Interviewer: How does a nanobody grip exposed strands where acidic side chains lie among hydrophobic ones? That is the problem posed by this N-acetyltransferase domain-containing protein from Burkholderiaceae.

The target sequence is: MRVLVFKDRCDRVIQIELDVDCTRAVAYHHGEPVGELGIEIDASGADGSASLANLFVEPAYRRSGIAHTMLTYASREIGHSINVDRPSSHGSPEFESLCRCLAVEGAVIFN

The starting nanobody is: QVQLVESGGGLVQPGGSLRLSCAASRSISRFISMGWYRQAPGKERESVASHTSGGNTIYADSVKGRFTISRDNAKNTVYLQMNSLKPEDTAVYYCTTVEFGRFARSWGQGTQVTVSS

Designer: Numbering is sequential along each chain, with no antibody scheme. All the structures and outcomes here are model predictions, plausible but not confirmed by measurement.

Interviewer: In the binder's CDR3, Phe100 rests against target Arg24, Val26 and Glu36 through Gly38. Does methionine in place of Phe100 leave binding unchanged?

Designer: No, predicted binding drops sharply, and no reliable pose emerges. In this setting, a flexible chain may be a poor substitute for the broad ring.

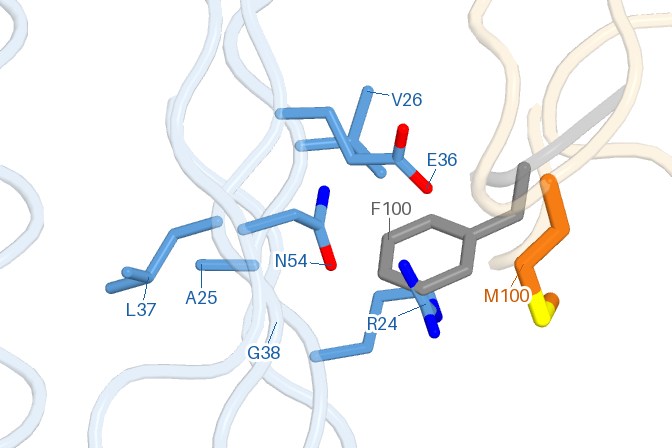
Methionine in place of Phe100 near target Arg24, Val26 and Glu36, with the old side chain gray, the new one orange and target residues blue. Only one of the repeated predictions is pictured each time, with dashes for its possible hydrogen bonds; some don't hold up in repeat predictions, and the text doesn't count them.

Interviewer: Binder Phe103, also in CDR3, covers target Pro33 through Glu36, Phe56 and Glu58. With leucine in place of Phe103, binding stays about equal. True or false?

Designer: True, as modelled. Leucine keeps those contacts, so a ring seems unnecessary. The backbones of binder residues 102 and 103 gain hydrogen bonds to target Glu36, without a net benefit. We keep the starting design.

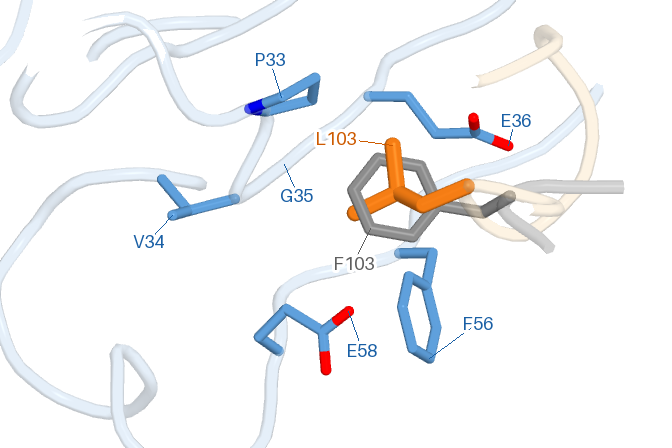
Leucine in place of Phe103, beside target Pro33, Glu36 and Phe56.

Interviewer: Binder Ile32, in CDR1, touches target Val26 and Pro33, and its backbone bonds to target Tyr28. Ala104, in CDR3, has no steady partner. Any penalty from proline in place of Ile32 with arginine in place of Ala104?

Designer: Yes, a large predicted penalty, with no dependable pose. Proline constrains the backbone and lacks an amide hydrogen, but either substitution could be responsible.

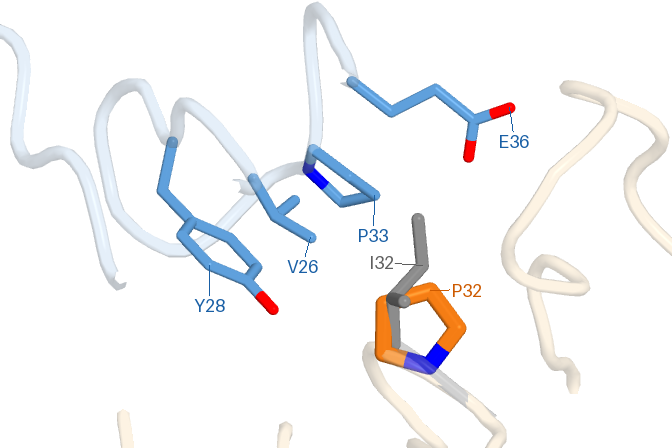
Proline in place of Ile32, overlaid on the earlier pose near target Val26, Tyr28 and Pro33.

Interviewer: A basic question: what does arginine in place of Ile32, alone, do to affinity?

Designer: It greatly reduces predicted affinity, and the pose is again uncertain. A long, charged side chain probably suits target Val26 and Pro33 less than compact isoleucine does.

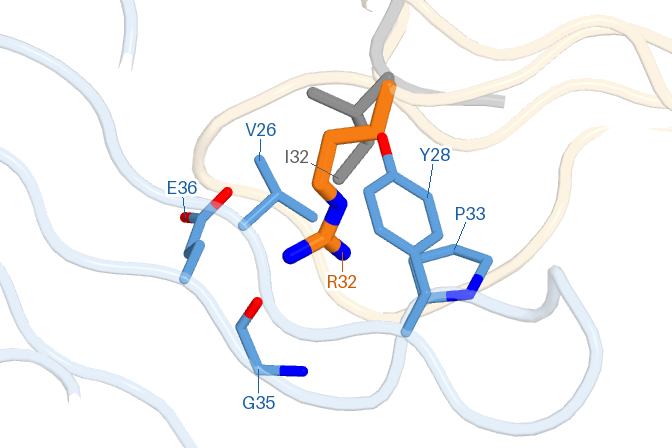
Arginine in place of Ile32, overlaid on the earlier pose near target Val26 and Pro33.

Interviewer: Binder Ile58, in CDR2, touches target Gly31. Rate tyrosine in place of Ile58, with leucine in place of Phe103: positive, negative or null?

Designer: Positive, the model suggests, making this the best design so far. Tyrosine reaches target His30 as well as Gly31, and the backbone bonds to Glu36 return. Binder Ser50 and Asn56 gain hydrogen bonds to target Gly31 and Glu17, respectively. Leucine alone is neutral, so tyrosine's wider coverage probably helps, perhaps in concert with it.

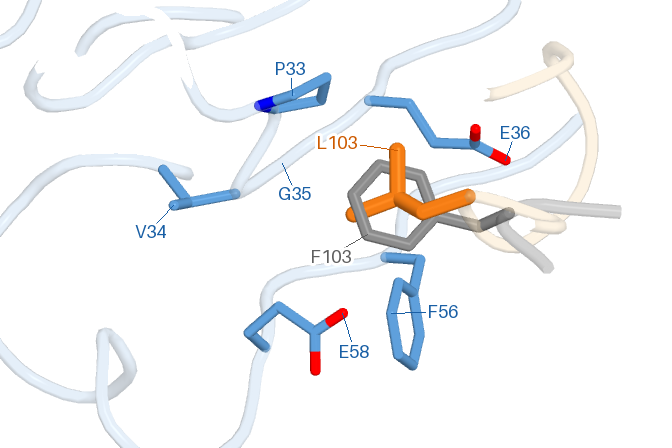
Leucine in place of Phe103, against target Pro33 through Glu36, Phe56 and Glu58.

Interviewer: Binder Ser33, in CDR1, sits against target Pro33. If that design acquires methionine in place of Ser33, which way does binding move?

Designer: Upward, by prediction, so methionine stays. Its partner is still target Pro33, but a longer nonpolar chain likely covers that ring better than serine.

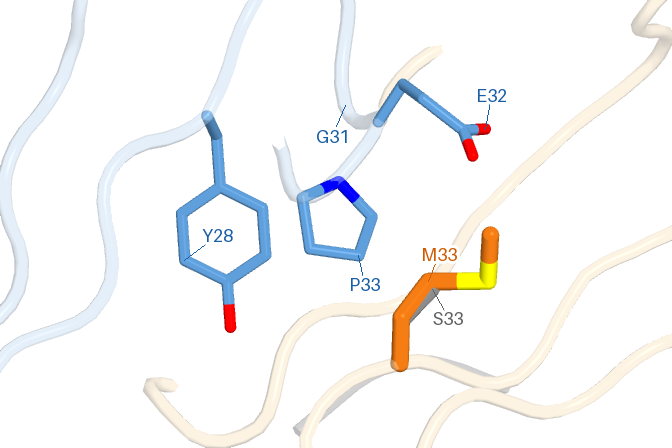
Methionine in place of Ser33, near target Tyr28 and Pro33.

Interviewer: Does arginine in place of Ala104, which has no steady target contact, leave binding unchanged on its own?

Designer: No, computed binding falls steeply. Arginine finds no partner either, yet the pose shifts and binder Arg102 leaves target Phe56. The effect may run through the shape of CDR3.

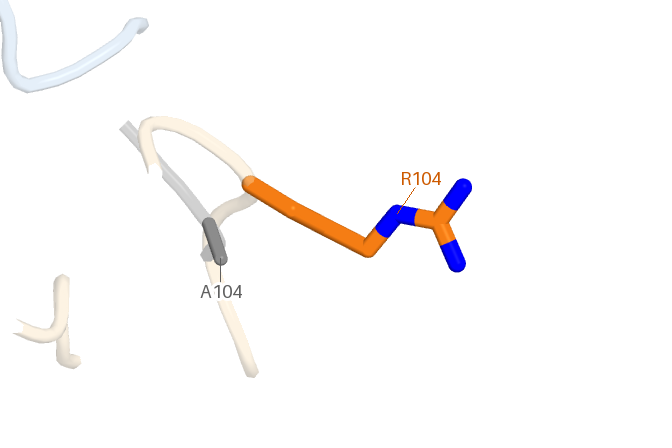
Arginine in place of Ala104, with the old binder overlaid on the new pose and no target residue close enough to draw.

Interviewer: Binder Asn56, in CDR2, bonds to target Glu17, and Phe100 still covers the patch around target Val26. With serine in place of Asn56 and methionine in place of Phe100, binding stays about equal. True or false?

Designer: False; it is predicted to be far weaker. The nanobody docks differently, with serine grazing target Tyr28 and methionine lying against target Asn54. Losing both original contacts may unsettle it.

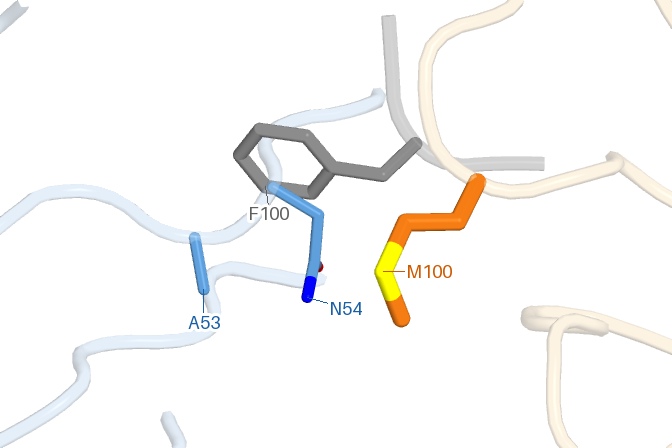
Methionine in place of Phe100 near target Ala53 and Asn54, with the old binder overlaid on the new pose.

Interviewer: Binder Ile28, in CDR1, has no steady target contact. Any penalty from leucine in place of Ile28, together with those same substitutions at 56 and 100?

Designer: None; it's a predicted bonus, and all three enter the best design so far. Serine now bonds to target Gln15, and methionine lies against target Arg24 and Glu36. Only Leu28 distinguishes this from the previous design, yet it has no steady partner, so contacts don't explain the reversal. It might influence how CDR1 sits.

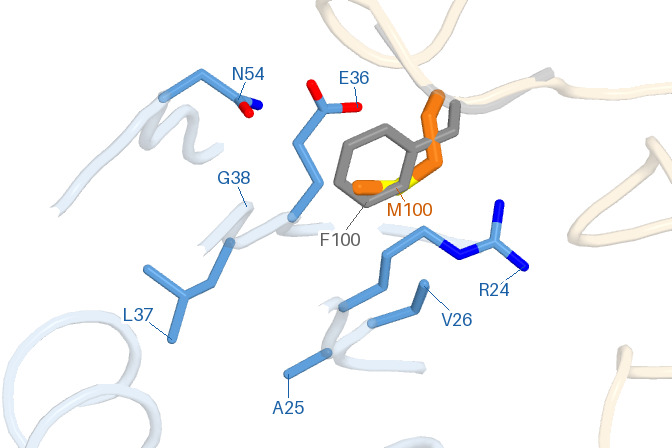
Methionine in place of Phe100, beside target Arg24, Val26 and Glu36.

Interviewer: Binder Leu103 covers target Pro33 through Glu36, Phe56 and Glu58, with a backbone bond to Glu36. What does phenylalanine in place of Leu103 do to affinity now?

Designer: It reduces modelled affinity, so leucine stays. The ring touches the same residues, but binder residues 102 and 103 lose their backbone bonds to target Glu36, Met100 loses contact with it, and Ser53 loses its bond to target Glu17. Leucine seems to let the loop sit closer, an advantage that depends on the surrounding sequence.

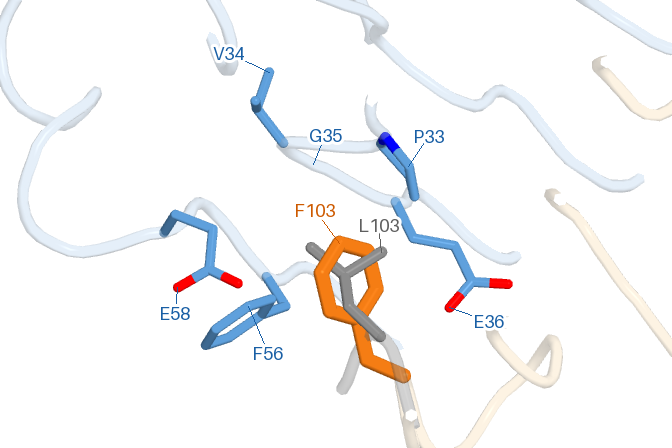
Phenylalanine in place of Leu103, beside target Pro33, Glu36 and Phe56.

Interviewer: In CDR2, binder Ser50 bonds to target Gly31's backbone, while Thr52 bonds to target Glu17 and touches Tyr28. How do you rate tyrosine in place of Ser50, leucine in place of Thr52 and threonine in place of Leu103, together?

Designer: Strongly negative in the prediction, with no trustworthy pose. Two small hydrogen-bonding residues grow bulkier and a hydrophobic contact shrinks, but their effects can't be separated.

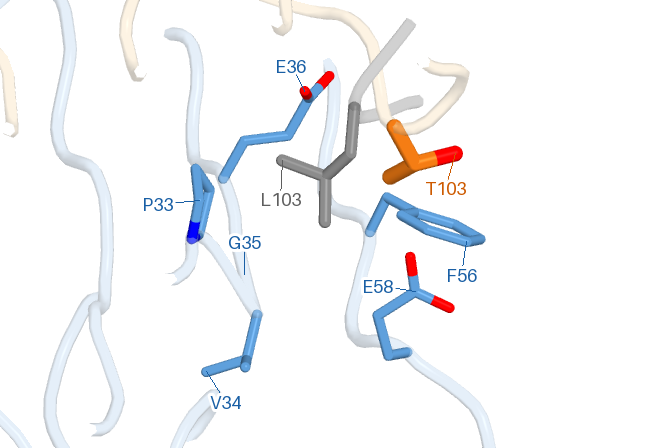
Threonine in place of Leu103, overlaid on the earlier pose near target Pro33, Glu36 and Phe56.

Interviewer: Binder Gly55, in CDR2, only brushes target Glu17. Suppose we put phenylalanine in place of Gly55 and valine in place of Thr52, that glutamate's bonding partner. Where does binding go?

Designer: Far down, the model indicates. In a different pose, valine meets target Pro33 and phenylalanine meets target Met1, Glu17, Arg24 and Val26. The new packing apparently cannot compensate for the missing hydroxyl, the lost glycine flexibility, or both.

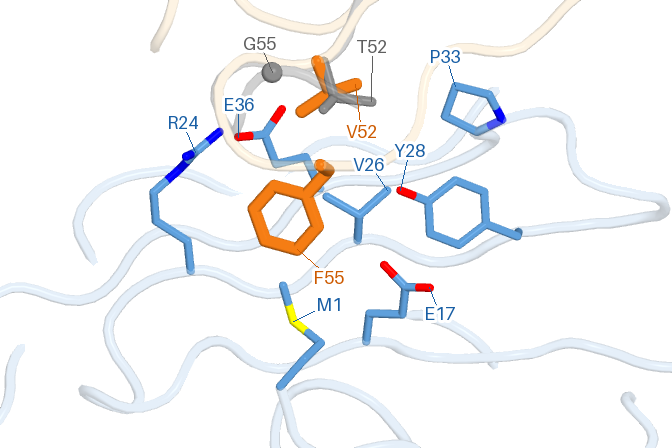
Valine in place of Thr52 and phenylalanine in place of Gly55 near target Glu17, Val26 and Pro33, with the old binder overlaid on the new pose.

Interviewer: Binder Ser53, in CDR2, bonds to target Glu17 and Tyr28, while Ile32 and Leu103 flank target Pro33. Is binding unchanged with histidine in place of Ile32, arginine in place of Ser53 and phenylalanine in place of Leu103?

Designer: No, it is predicted to fall a long way. Histidine adds a hydrogen bond to target Glu36 and arginine pairs with target Asp19, but serine's bonds disappear and CDR3 loosens around target Glu36 and Phe56. Phenylalanine alone is already unfavorable, and the others' shares are unclear.

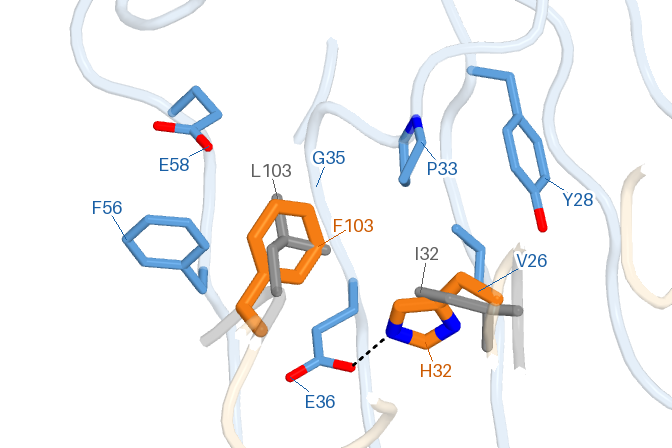
Histidine in place of Ile32 and phenylalanine in place of Leu103, near target Val26, Pro33 and Glu36.

Interviewer: Binder Gly54, in CDR2, bonds through its backbone to target Glu17. With arginine in place of Gly54, binding stays about equal. True or false?

Designer: False; expect much weaker binding. Arginine touches target Met1 and Glu17 without forming a salt bridge. The backbone bond goes, as do binder Ser53's bonds to target Glu17 and Tyr28. This turn probably needs glycine's small size or flexibility.

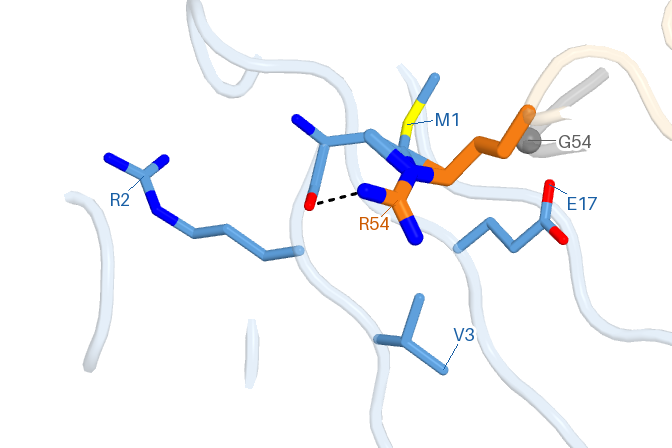
Arginine in place of Gly54, near target Met1 and Glu17.

Interviewer: Binder Arg105, in CDR3, forms a salt bridge with target Glu32. Any penalty from lysine in place of Arg105?

Designer: Yes, a heavy computed one. The bridge survives, but binder residues 102 and 103 lose their backbone bonds to target Glu36, and Arg102 leaves target Phe56. Arginine's broad, planar tip may position the loop in a way charge alone cannot.

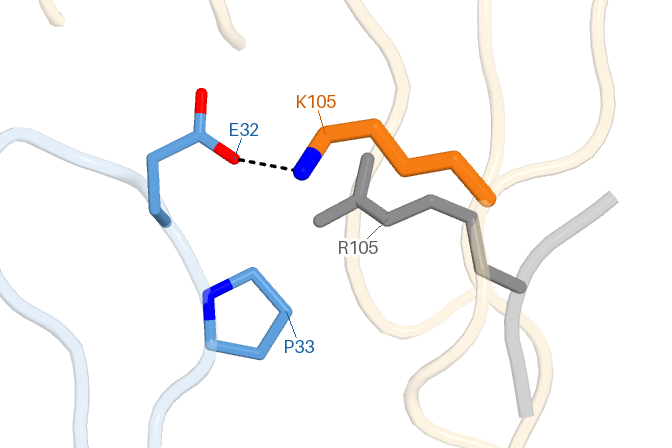
Lysine in place of Arg105, beside target Glu32 and Pro33.

Interviewer: Binder Val98, in CDR3, touches target Pro33, while Ser50 and Arg105 hold target Gly31 and Glu32. What happens to affinity with glycine in place of Ser50, phenylalanine in place of Val98 and glutamine in place of Arg105?

Designer: Predicted affinity drops greatly, with no convincing pose. A lost hydroxyl, a lost charge and crowding at target Pro33 could each contribute.

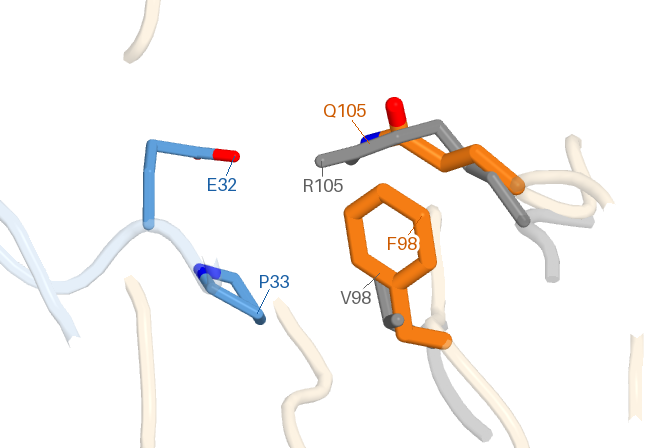
Phenylalanine in place of Val98 and glutamine in place of Arg105, overlaid on the earlier pose near target Glu32 and Pro33.

Interviewer: Binder Glu99, in CDR3, makes only glancing contact with target Glu36. Is serine in place of Glu99 positive, negative or null?

Designer: Most likely null, by prediction, so glutamate stays. Serine's contact is just as faint, suggesting that neither side chain contributes much.

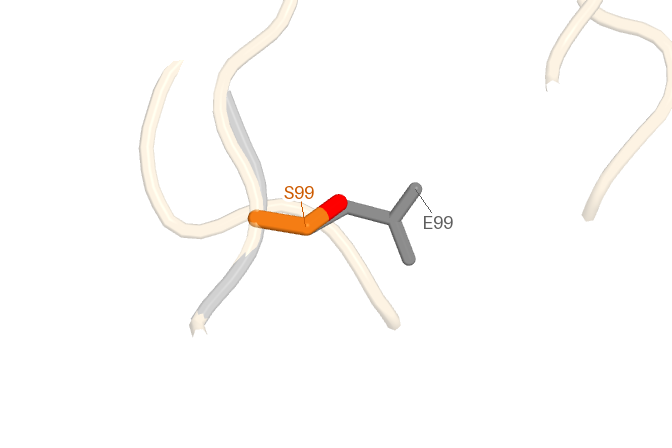
Serine in place of Glu99, with no target residue close enough to draw.

Interviewer: Binder Arg102 touches target Phe56 and bonds through its backbone to target Glu36, but lies near the like charge of target Arg62. With tyrosine in place of Arg102, plus aspartate in place of Val98 against target Pro33, which way would binding move?

Designer: Steeply downward in the model, with no credible pose. Putting a charge against proline may be costly, masking any relief of repulsion, though neither substitution is isolated.

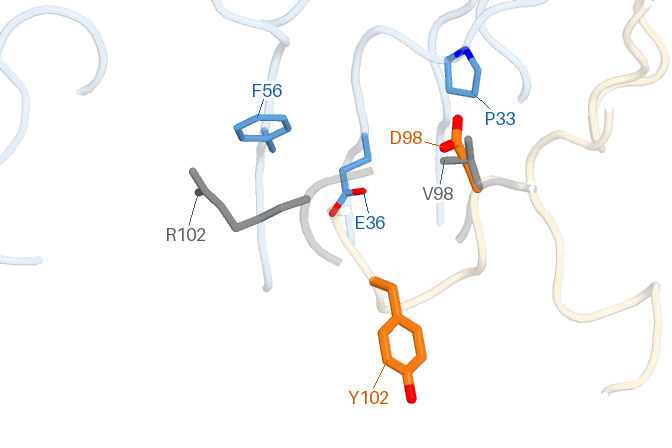
Aspartate in place of Val98 and tyrosine in place of Arg102, overlaid on the earlier pose near target Pro33, Glu36 and Phe56.

Interviewer: Which design is best overall?

Designer: The one carrying Leu28, Met33, Ser56, Tyr58, Met100 and Leu103. It is predicted to bind far better than the start, with a confidently modelled interface.

Its sequence is: QVQLVESGGGLVQPGGSLRLSCAASRSLSRFIMMGWYRQAPGKERESVASHTSGGSTYYADSVKGRFTISRDNAKNTVYLQMNSLKPEDTAVYYCTTVEMGRLARSWGQGTQVTVSS

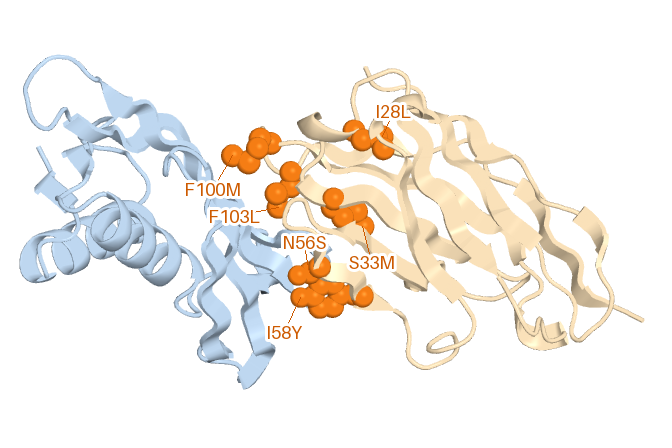
The final complex, with the target pale blue, the binder pale orange and side chains that differ from the start as orange spheres.

Interviewer: So what does this target want from a binder?

Designer: The predictions favor nonpolar side chains around target Pro33, from binder Ile32, Met33, Val98 and Leu103. In CDR2, they favor small residues that can hydrogen-bond: Thr52, Ser53 and Gly54 at target Glu17, Ser56 at Gln15, and Ser50 at Gly31. Binder Tyr58 covers target His30 and Gly31 and also bonds to Gln15.

In CDR3, they favor backbone bonds from residues 101 through 103 to target Glu36, and arginine at 105 for target Glu32, which also bonds to the binder's framework Tyr37. Met100 is favored only in combination, alongside Leu28 and Ser56.

They argue against bulk in the CDR2 turn, lysine at 105, and arginine at 32, 54 or 104, however inviting the target's acidic residues look.